Nanobody designs against a gammaproteobacterial aminoacyl carrier protein

Target, an aminoacyl carrier protein from Gammaproteobacteria: MEEATRIATRLLGHIRSDLLETDESFGLDSDLFAAGLDSMSIMQIILFIEEEFSVKLPDNMITRATFCTARHIAEAIRENRG

Starting nanobody, numbered sequentially along the chain: QVQLQESGGGLVQAGGSLRLSCAASGSFSSRAFMTWYRQAPGKQREWVATMLSEGSTIYASSVEGRFTLSRDNAKNTVYLQMNSLKPEDTAVYYCNLLEGRRQYWGQGTQVTVSS

Co-folded model of the target and the binder:
């Protein structure tokens, strides 16, 4: 769980700095789609994951459920680390 | 090289329905996303709906529940079924294919919803 939280925190930092405008209360369990996540943002996150964590998410995980929060994405990353 | 062709736009009364099609030709990754955007005069282009690579769909909140995105088995054509149309849905609708950092755009199809 500590690893997944660390991954999620790194992801959230990237998302908030480069992809979405969020307020200070936006956290690991905040709804990314409500904050404006779209197709471009999802693709950028996928590319970031490949570059930063050396993980290629399987196609069946590229879903709304996975991308709804930074924590869900991080869990997918951890499950697919080799 | 990818080319996109939209069709199905037109004039419809509020409450009505239209179905848009986007046919993709050329070679592209199975991980590409196909997206509908729209742009009304004087406004910024607005994301509408995306077909993710395995067929999962996501929608902007303004259209969720009214619009449905689907794809045929060939995965080269996506459809946007637009129900319960409102005047604020009036826009040029553009098909987009996103492959990594590369975007391809169609020419757009006009949808006009009259009261």
């Amino acid at each position: 769980m500590e690893e997944a939280t660390r991954i999620a925190t790194r992801l959230l930092g990237h998302i908030r700095s480069d992809l979405l405008e969020t307020d200070e209360s936006f956290g690991l369990d905040s709804d990314l789609f409500a904050a404006g996540l779209d197709s471009m943002s999802i693709m950028q996150i996928i590319l970031f994951i490949e570059e930063e964590f050396s993980v290629k998410l399987p196609d069946n995980m590229i879903t709304r459920a996975t991308f709804c929060t930074a924590r869900h994405i991080a869990e997918a990353i951890r499950e697919n680390r080799g | 090289q990818v080319q996109l062709q939209e069709s199905g736009g037109g004039l419809v009364q509020a409450g009505g329905s239209l179905r848009l099609s986007c046919a993709a030709s050329g070679s592209f990754s199975s991980r590409a996303f196909m997206t509908w955007y729209r742009q009304a005069p004087g406004k910024q282009r607005e994301w509408v709906a995306t077909m993710l690579s395995e067929g999962s769909t996501i929608y902007a909140s303004s259209v969720e529940g009214r619009f449905t995105l689907s794809r045929d088995n060939a995965k080269n054509t996506v459809y946007l079924q637009m129900n319960s149309l409102k005047p604020e849905d009036t826009a040029v609708y553009y098909c987009n294919l996103l492959e990594g950092r590369r975007q391809y755009w169609g020419q757009g199809t006009q949808v006009t919803v009259s009261s």

All structures and outcomes here come from computational prediction, and none is measured.

Design 1. The substitution L98V shortens a CDR3 leucine that rests against target M40 and M43. The modelled interface deteriorates sharply, and the starting nanobody remains the parent sequence. V98 still reaches both methionines and binder F33 adds target I46, but binder S56 loses target T63 and binder R101 loses target L47. The shorter, beta-branched valine probably fits the methionines less well and shifts the binder on the target.

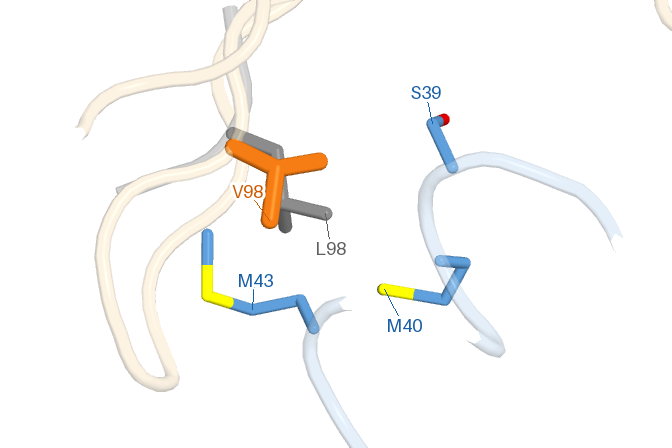
L98V beside target S39, M40 and M43, with the old side chain gray, the new one orange and target residues blue. Here and below, any dashes link polar atoms that lie close in one sampled model; the text follows the consensus of the predictions, so the two can differ.

Design 2. F33L and S56N are combined with L98V. In the parent sequence, binder F33 in CDR1 contacts target S39, I42, M43 and I62, S56 in CDR2 touches target T63, and L98 meets the two methionines. The result is a predicted loss, though a smaller one than with L98V alone. L33 misses target I62, N56 only grazes the target, and binder T50 and R101 lose packing contacts. New hydrogen bonds, from binder Y37 and N96 to target S39 and from the binder G100 backbone to target Q44, may partly compensate.

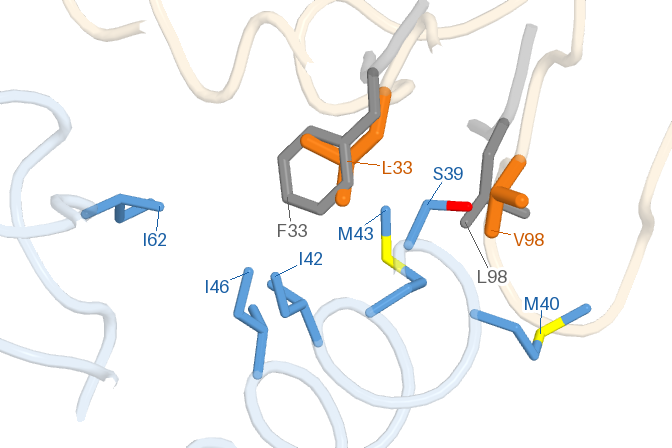
F33L and L98V with target S39, M40, I42, M43, I46 and I62.

Design 3. S53L, I58V and E99D are made together. In CDR2, S53 only brushes target D59 and I62, while I58 lies against target F33 and R64; E99 in CDR3 has no consistent contact. The modelled interface improves, and this becomes the parent sequence. L53 now packs against target D59 and I62, V58 keeps both partners, and D99 still makes no lasting contact. The added nonpolar surface at position 53 is a plausible cause, although the three effects cannot be separated here.

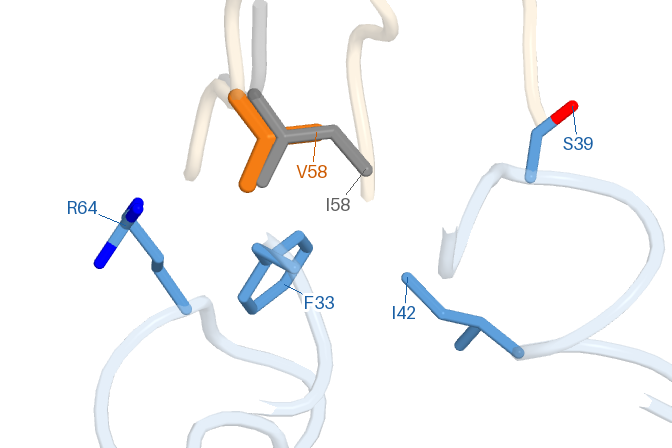
I58V near target F33, S39, I42 and R64.

Design 4. F33L alone replaces the binder's ring that spans target S39, I42, M43 and I62. Predicted affinity is lower. L33 keeps the first three contacts and loses I62, although a backbone hydrogen bond forms between that target residue and binder L53. Leucine seems too small to bridge the target's helix and the loop carrying I62.

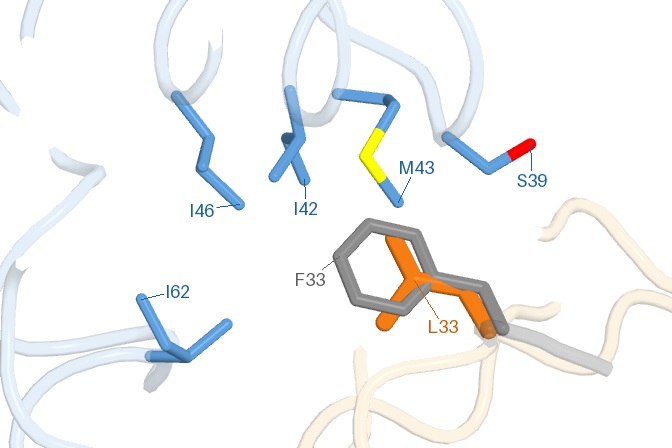
F33L among target S39, I42, M43, I46 and I62.

Design 5. This design carries F28Y, L53S and L98V. Binder F28 has no stable target contact, L53 lies on target D59 and I62, and L98 on target M40 and M43. A large predicted loss follows. Y28 stays out of the interface, S53 hardly reaches its partners, V98 retains both methionines, and binder S56 loses target T63. Shrinking the two leucines is the likely cost, and L98V was already unfavorable alone.

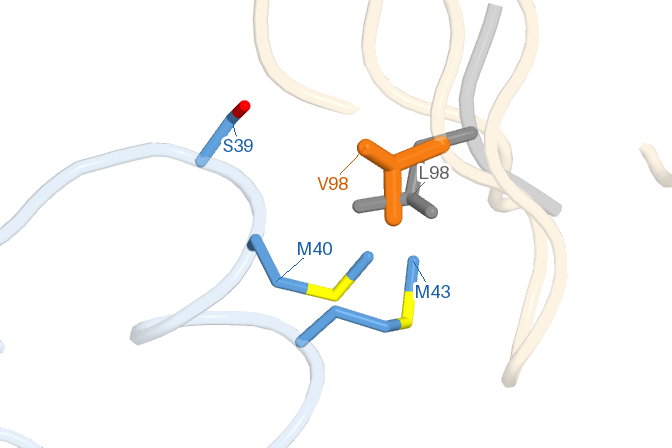
L98V next to target S39, M40 and M43.

Design 6. L52I changes the branching of a CDR2 side chain that touches target I62 and T63. The variant is expected to be a much weaker binder. I52 holds on to I62 but loses T63. Since leucine and isoleucine match in size and are similarly hydrophobic, shape probably matters here, with a branch near the backbone fitting the target loop poorly.

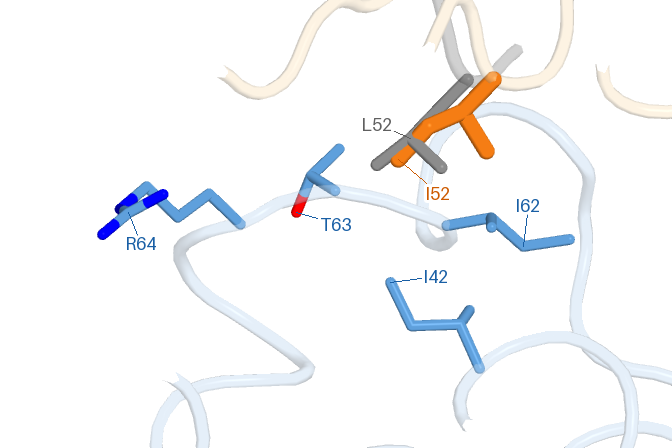
L52I with target I42, I62, T63 and R64.

Design 7. L53K puts a positive charge where leucine meets target D59 and I62. Predicted affinity is far lower. K53 touches both residues and makes a backbone hydrogen bond with I62, but forms no salt bridge with D59, and binder E54 loses its contact with that aspartate. Lysine may pay for partly burying its charge without pairing it, so a nearby acidic residue need not make a basic one useful.

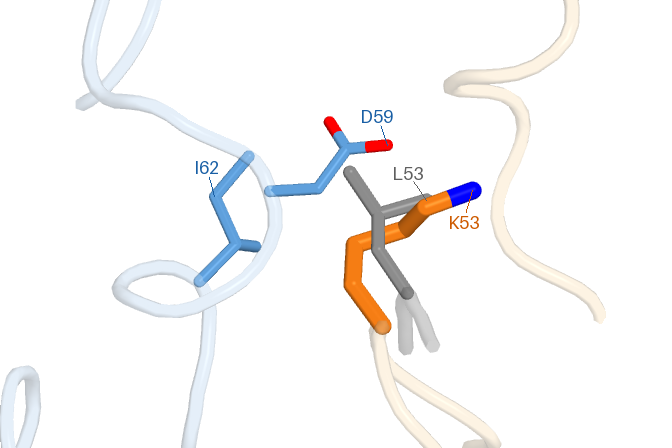
L53K beside target D59 and I62.

Design 8. L52V, L53S and S56T alter three CDR2 residues that together cover target D59, I62 and T63. The modelled interface deteriorates greatly. The binder can no longer be placed reliably, so there are no new contacts to interpret. Trimming two adjacent leucines plausibly removes too much packing around target I62, but no single substitution can be blamed.

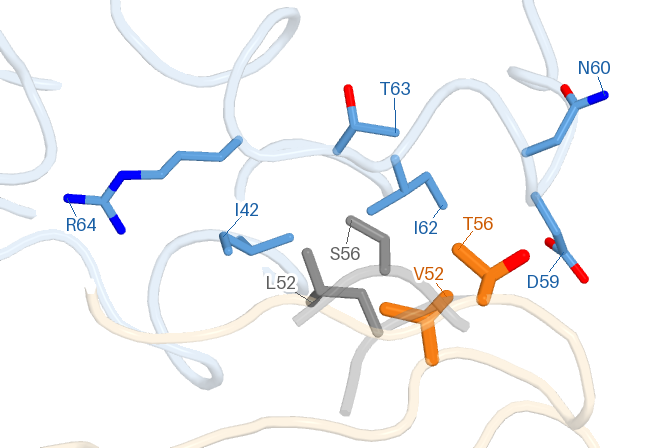
L52V and S56T near target D59, N60, I62, T63 and R64.

Design 9. V58I restores the starting residue where valine contacts target F33 and R64. This brings a predicted gain, and the design becomes the parent sequence. I58 has the same two partners, and its extra carbon probably fills the space against them more fully. The result suggests that design 3 improved despite I58V, through one or both of S53L and E99D, which are carried forward.

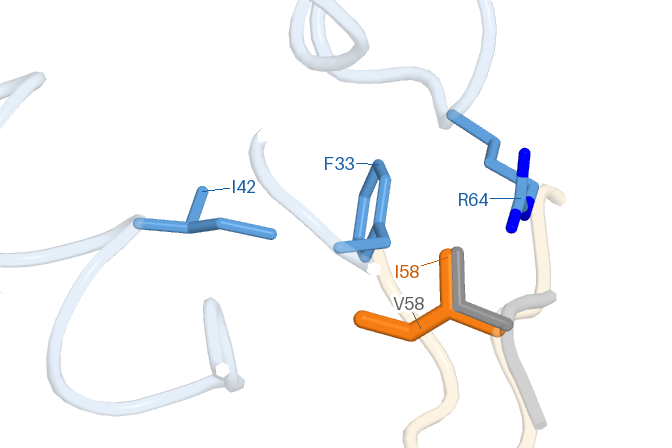
V58I with target F33, I42 and R64.

Design 10. F33Y adds a hydroxyl to the binder ring that sits among target S39, I42, M43 and I62. The predicted loss is large, and no dependable bound arrangement emerges. This mostly nonpolar site may offer the hydroxyl neither room nor a well-placed hydrogen-bond partner.

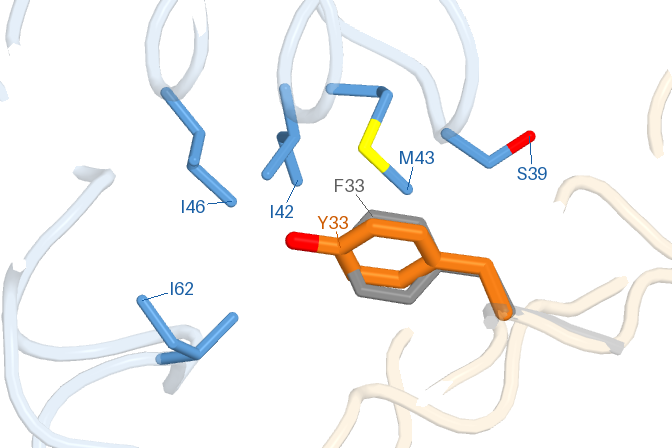
F33Y laid onto the parent's pose, with target S39, I42, M43, I46 and I62.

Design 11. G100M gives a side chain to a CDR3 position that only skims target M43 and L47. Predicted affinity is essentially unchanged, and the parent sequence keeps its glycine. M100 does settle against target L47. The added contact brings no evident benefit, perhaps because ordering a flexible methionine costs about as much as the packing returns.

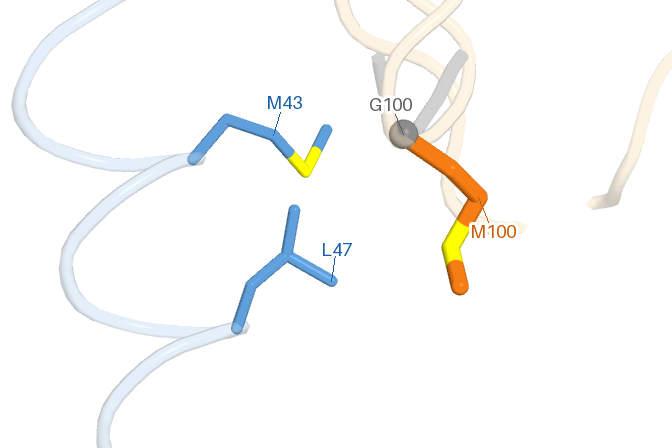
G100M next to target M43 and L47.

Design 12. F33L is now made with isoleucine at binder position 58, again removing the ring that contacts target S39, I42, M43 and I62. The modelled interface deteriorates severely. L33 retains only target M43, and new hydrogen bonds from binder L53 and S56 to the backbone of target I62 and R64, respectively, do not make up the difference. The more extensive loss of packing may explain why the penalty exceeds that in design 4.

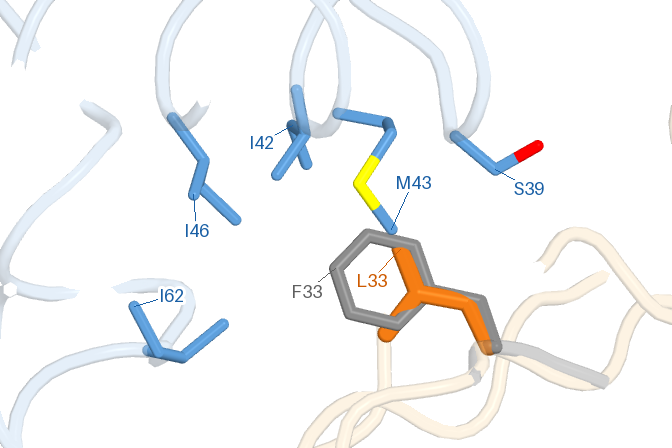
F33L with target S39, I42, M43, I46 and I62.

Design 13. F33L, L52V and L53S change three binder residues that all touch target I62 and between them also cover target S39, I42, M43, D59 and T63. This design is expected to be a far weaker binder. Its position on the target is uncertain, which fits the idea that three smaller side chains cannot sustain the hydrophobic cluster around I62.

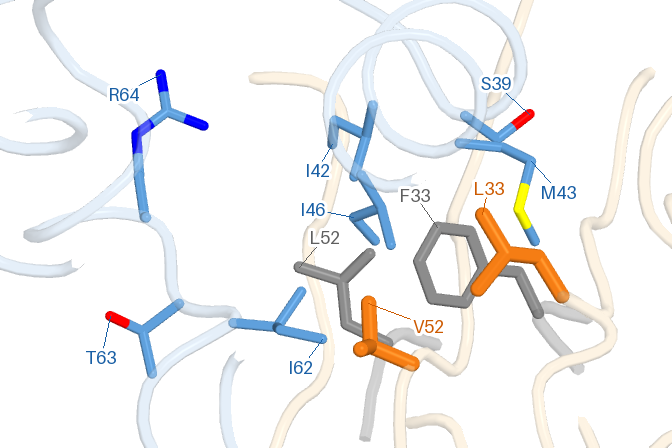
F33L and L52V near target S39, I42, M43, I62 and T63.

Design 14. I58T places a smaller, polar side chain where isoleucine leans on target F33 and R64. Predicted affinity is lower. T58 still touches target F33 but trades packing against R64 for a hydrogen bond. Binder L52 moves from target I62 to I42, and binder L53 and S56 gain hydrogen bonds to the target backbone. As isoleucine also outperforms valine, nonpolar bulk appears more valuable here than added hydrogen bonding.

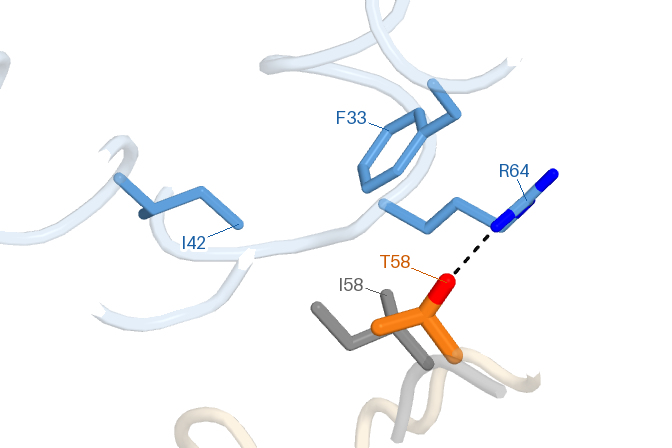
I58T beside target F33, I42 and R64.

Design 15. R31A truncates a CDR1 arginine that forms a salt bridge with target D59, hydrogen-bonds to the backbone of target L57, and lies against target K56 despite their like charges. The outcome is a large predicted loss, with no well-defined placement of the binder. Alanine can supply neither polar interaction, so the arginine probably serves as an anchor whose benefits outweigh any repulsion from K56.

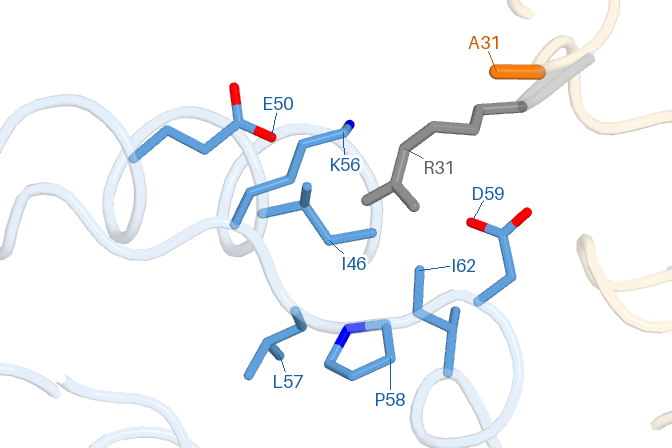
R31A with target E50, K56, L57, P58 and D59.

Design 16. F33I, L53T and Q103M span all three CDRs. Binder F33 contacts target S39, I42, M43 and I62, L53 contacts target D59 and I62, and Q103 rests on target M40. Predicted affinity is much lower, and the complex is too uncertain for contacts to be assigned. Smaller, beta-branched residues at positions 33 and 53 are the likelier causes, while the effect of Q103M alone remains unknown.

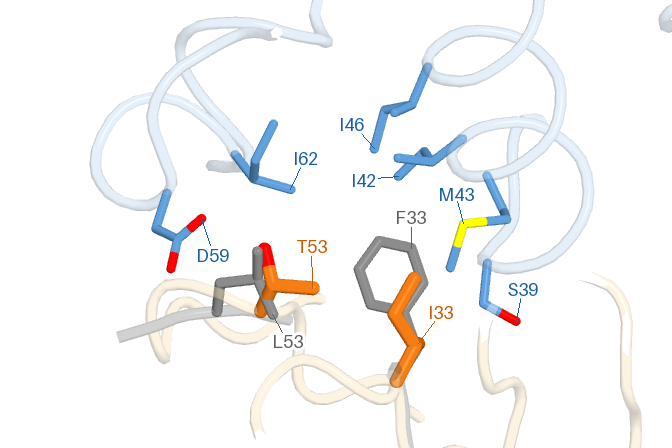
F33I and L53T laid onto the parent's pose, with target S39, I42, M43, D59 and I62.

Design 17. F33Y is combined with T50G and G100L. Binder F33 occupies its site between target S39, I42, M43 and I62, T50 touches target S39, and G100 scarcely meets target M43 and L47. The modelled interface deteriorates drastically, leaving no trustworthy binding geometry. F33Y alone behaves this way and could account for the result, so little can be inferred about the other two substitutions.

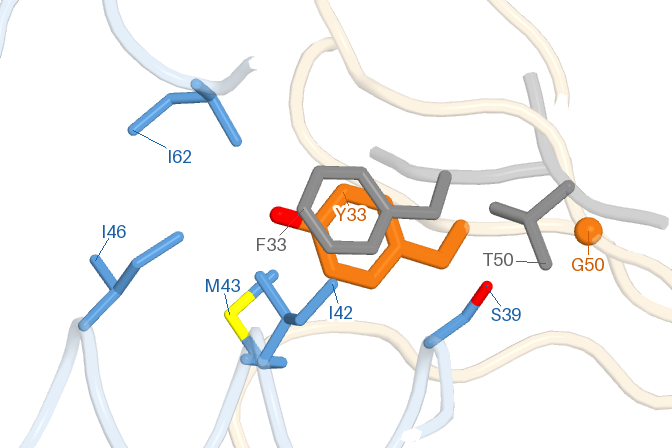
F33Y and T50G among target S39, I42, M43, I46 and I62.

Design 18. F33V puts a small aliphatic residue in place of the binder ring contacting target S39, I42, M43 and I62. The variant is expected to be a much weaker binder, and the prediction does not settle on a bound position. Valine is hydrophobic but presumably lacks the reach and flat surface needed to span this site.

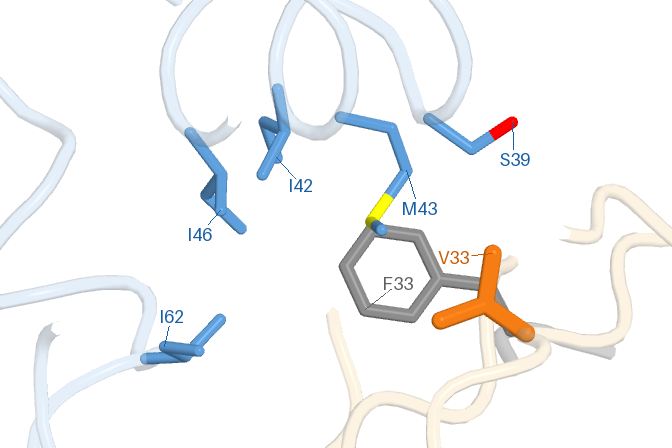
F33V near target S39, I42, M43, I46 and I62.

Design 9 is the best overall. It differs from the starting nanobody by S53L and E99D, shows a large predicted gain over it, and has a confidently modelled interface.

Final sequence: QVQLQESGGGLVQAGGSLRLSCAASGSFSSRAFMTWYRQAPGKQREWVATMLLEGSTIYASSVEGRFTLSRDNAKNTVYLQMNSLKPEDTAVYYCNLLDGRRQYWGQGTQVTVSS

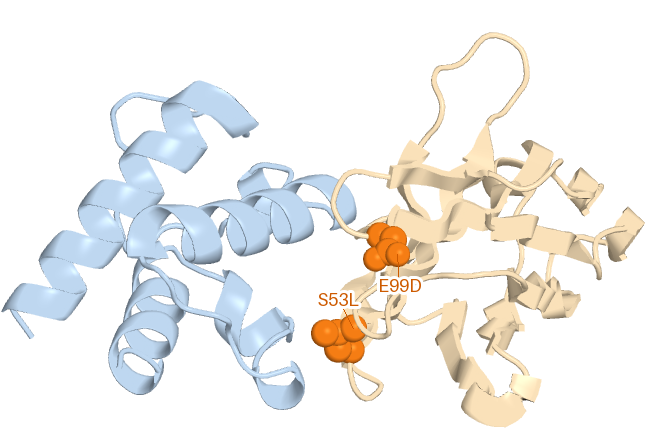
The final complex, with the target pale blue, the binder pale orange and the side chains introduced by S53L and E99D as orange spheres.

Against this target, the predictions favor closely fitted hydrophobic side chains over the helical residues M40, I42 and M43 and the loop around I62. Binder position 33 bridges these two areas and does best as phenylalanine, ahead of leucine, valine and tyrosine. Leucine is preferred to isoleucine at binder position 52, against target I62 and T63, and to valine at position 98, against the two target methionines. Binder position 53 favors leucine against target D59 and I62, although its gain over serine is never separated from E99D. At binder position 58, isoleucine suits target F33 and R64 better than valine or threonine does.

The predictions also favor keeping binder R31 as a polar anchor to target D59 and the L57 backbone, whereas binder position 100 accepts glycine and methionine about equally. They argue against shrinking or rebranching the main packing residues, adding a hydroxyl at position 33 or a positive charge at 53, and giving up nonpolar fit in exchange for extra hydrogen bonds.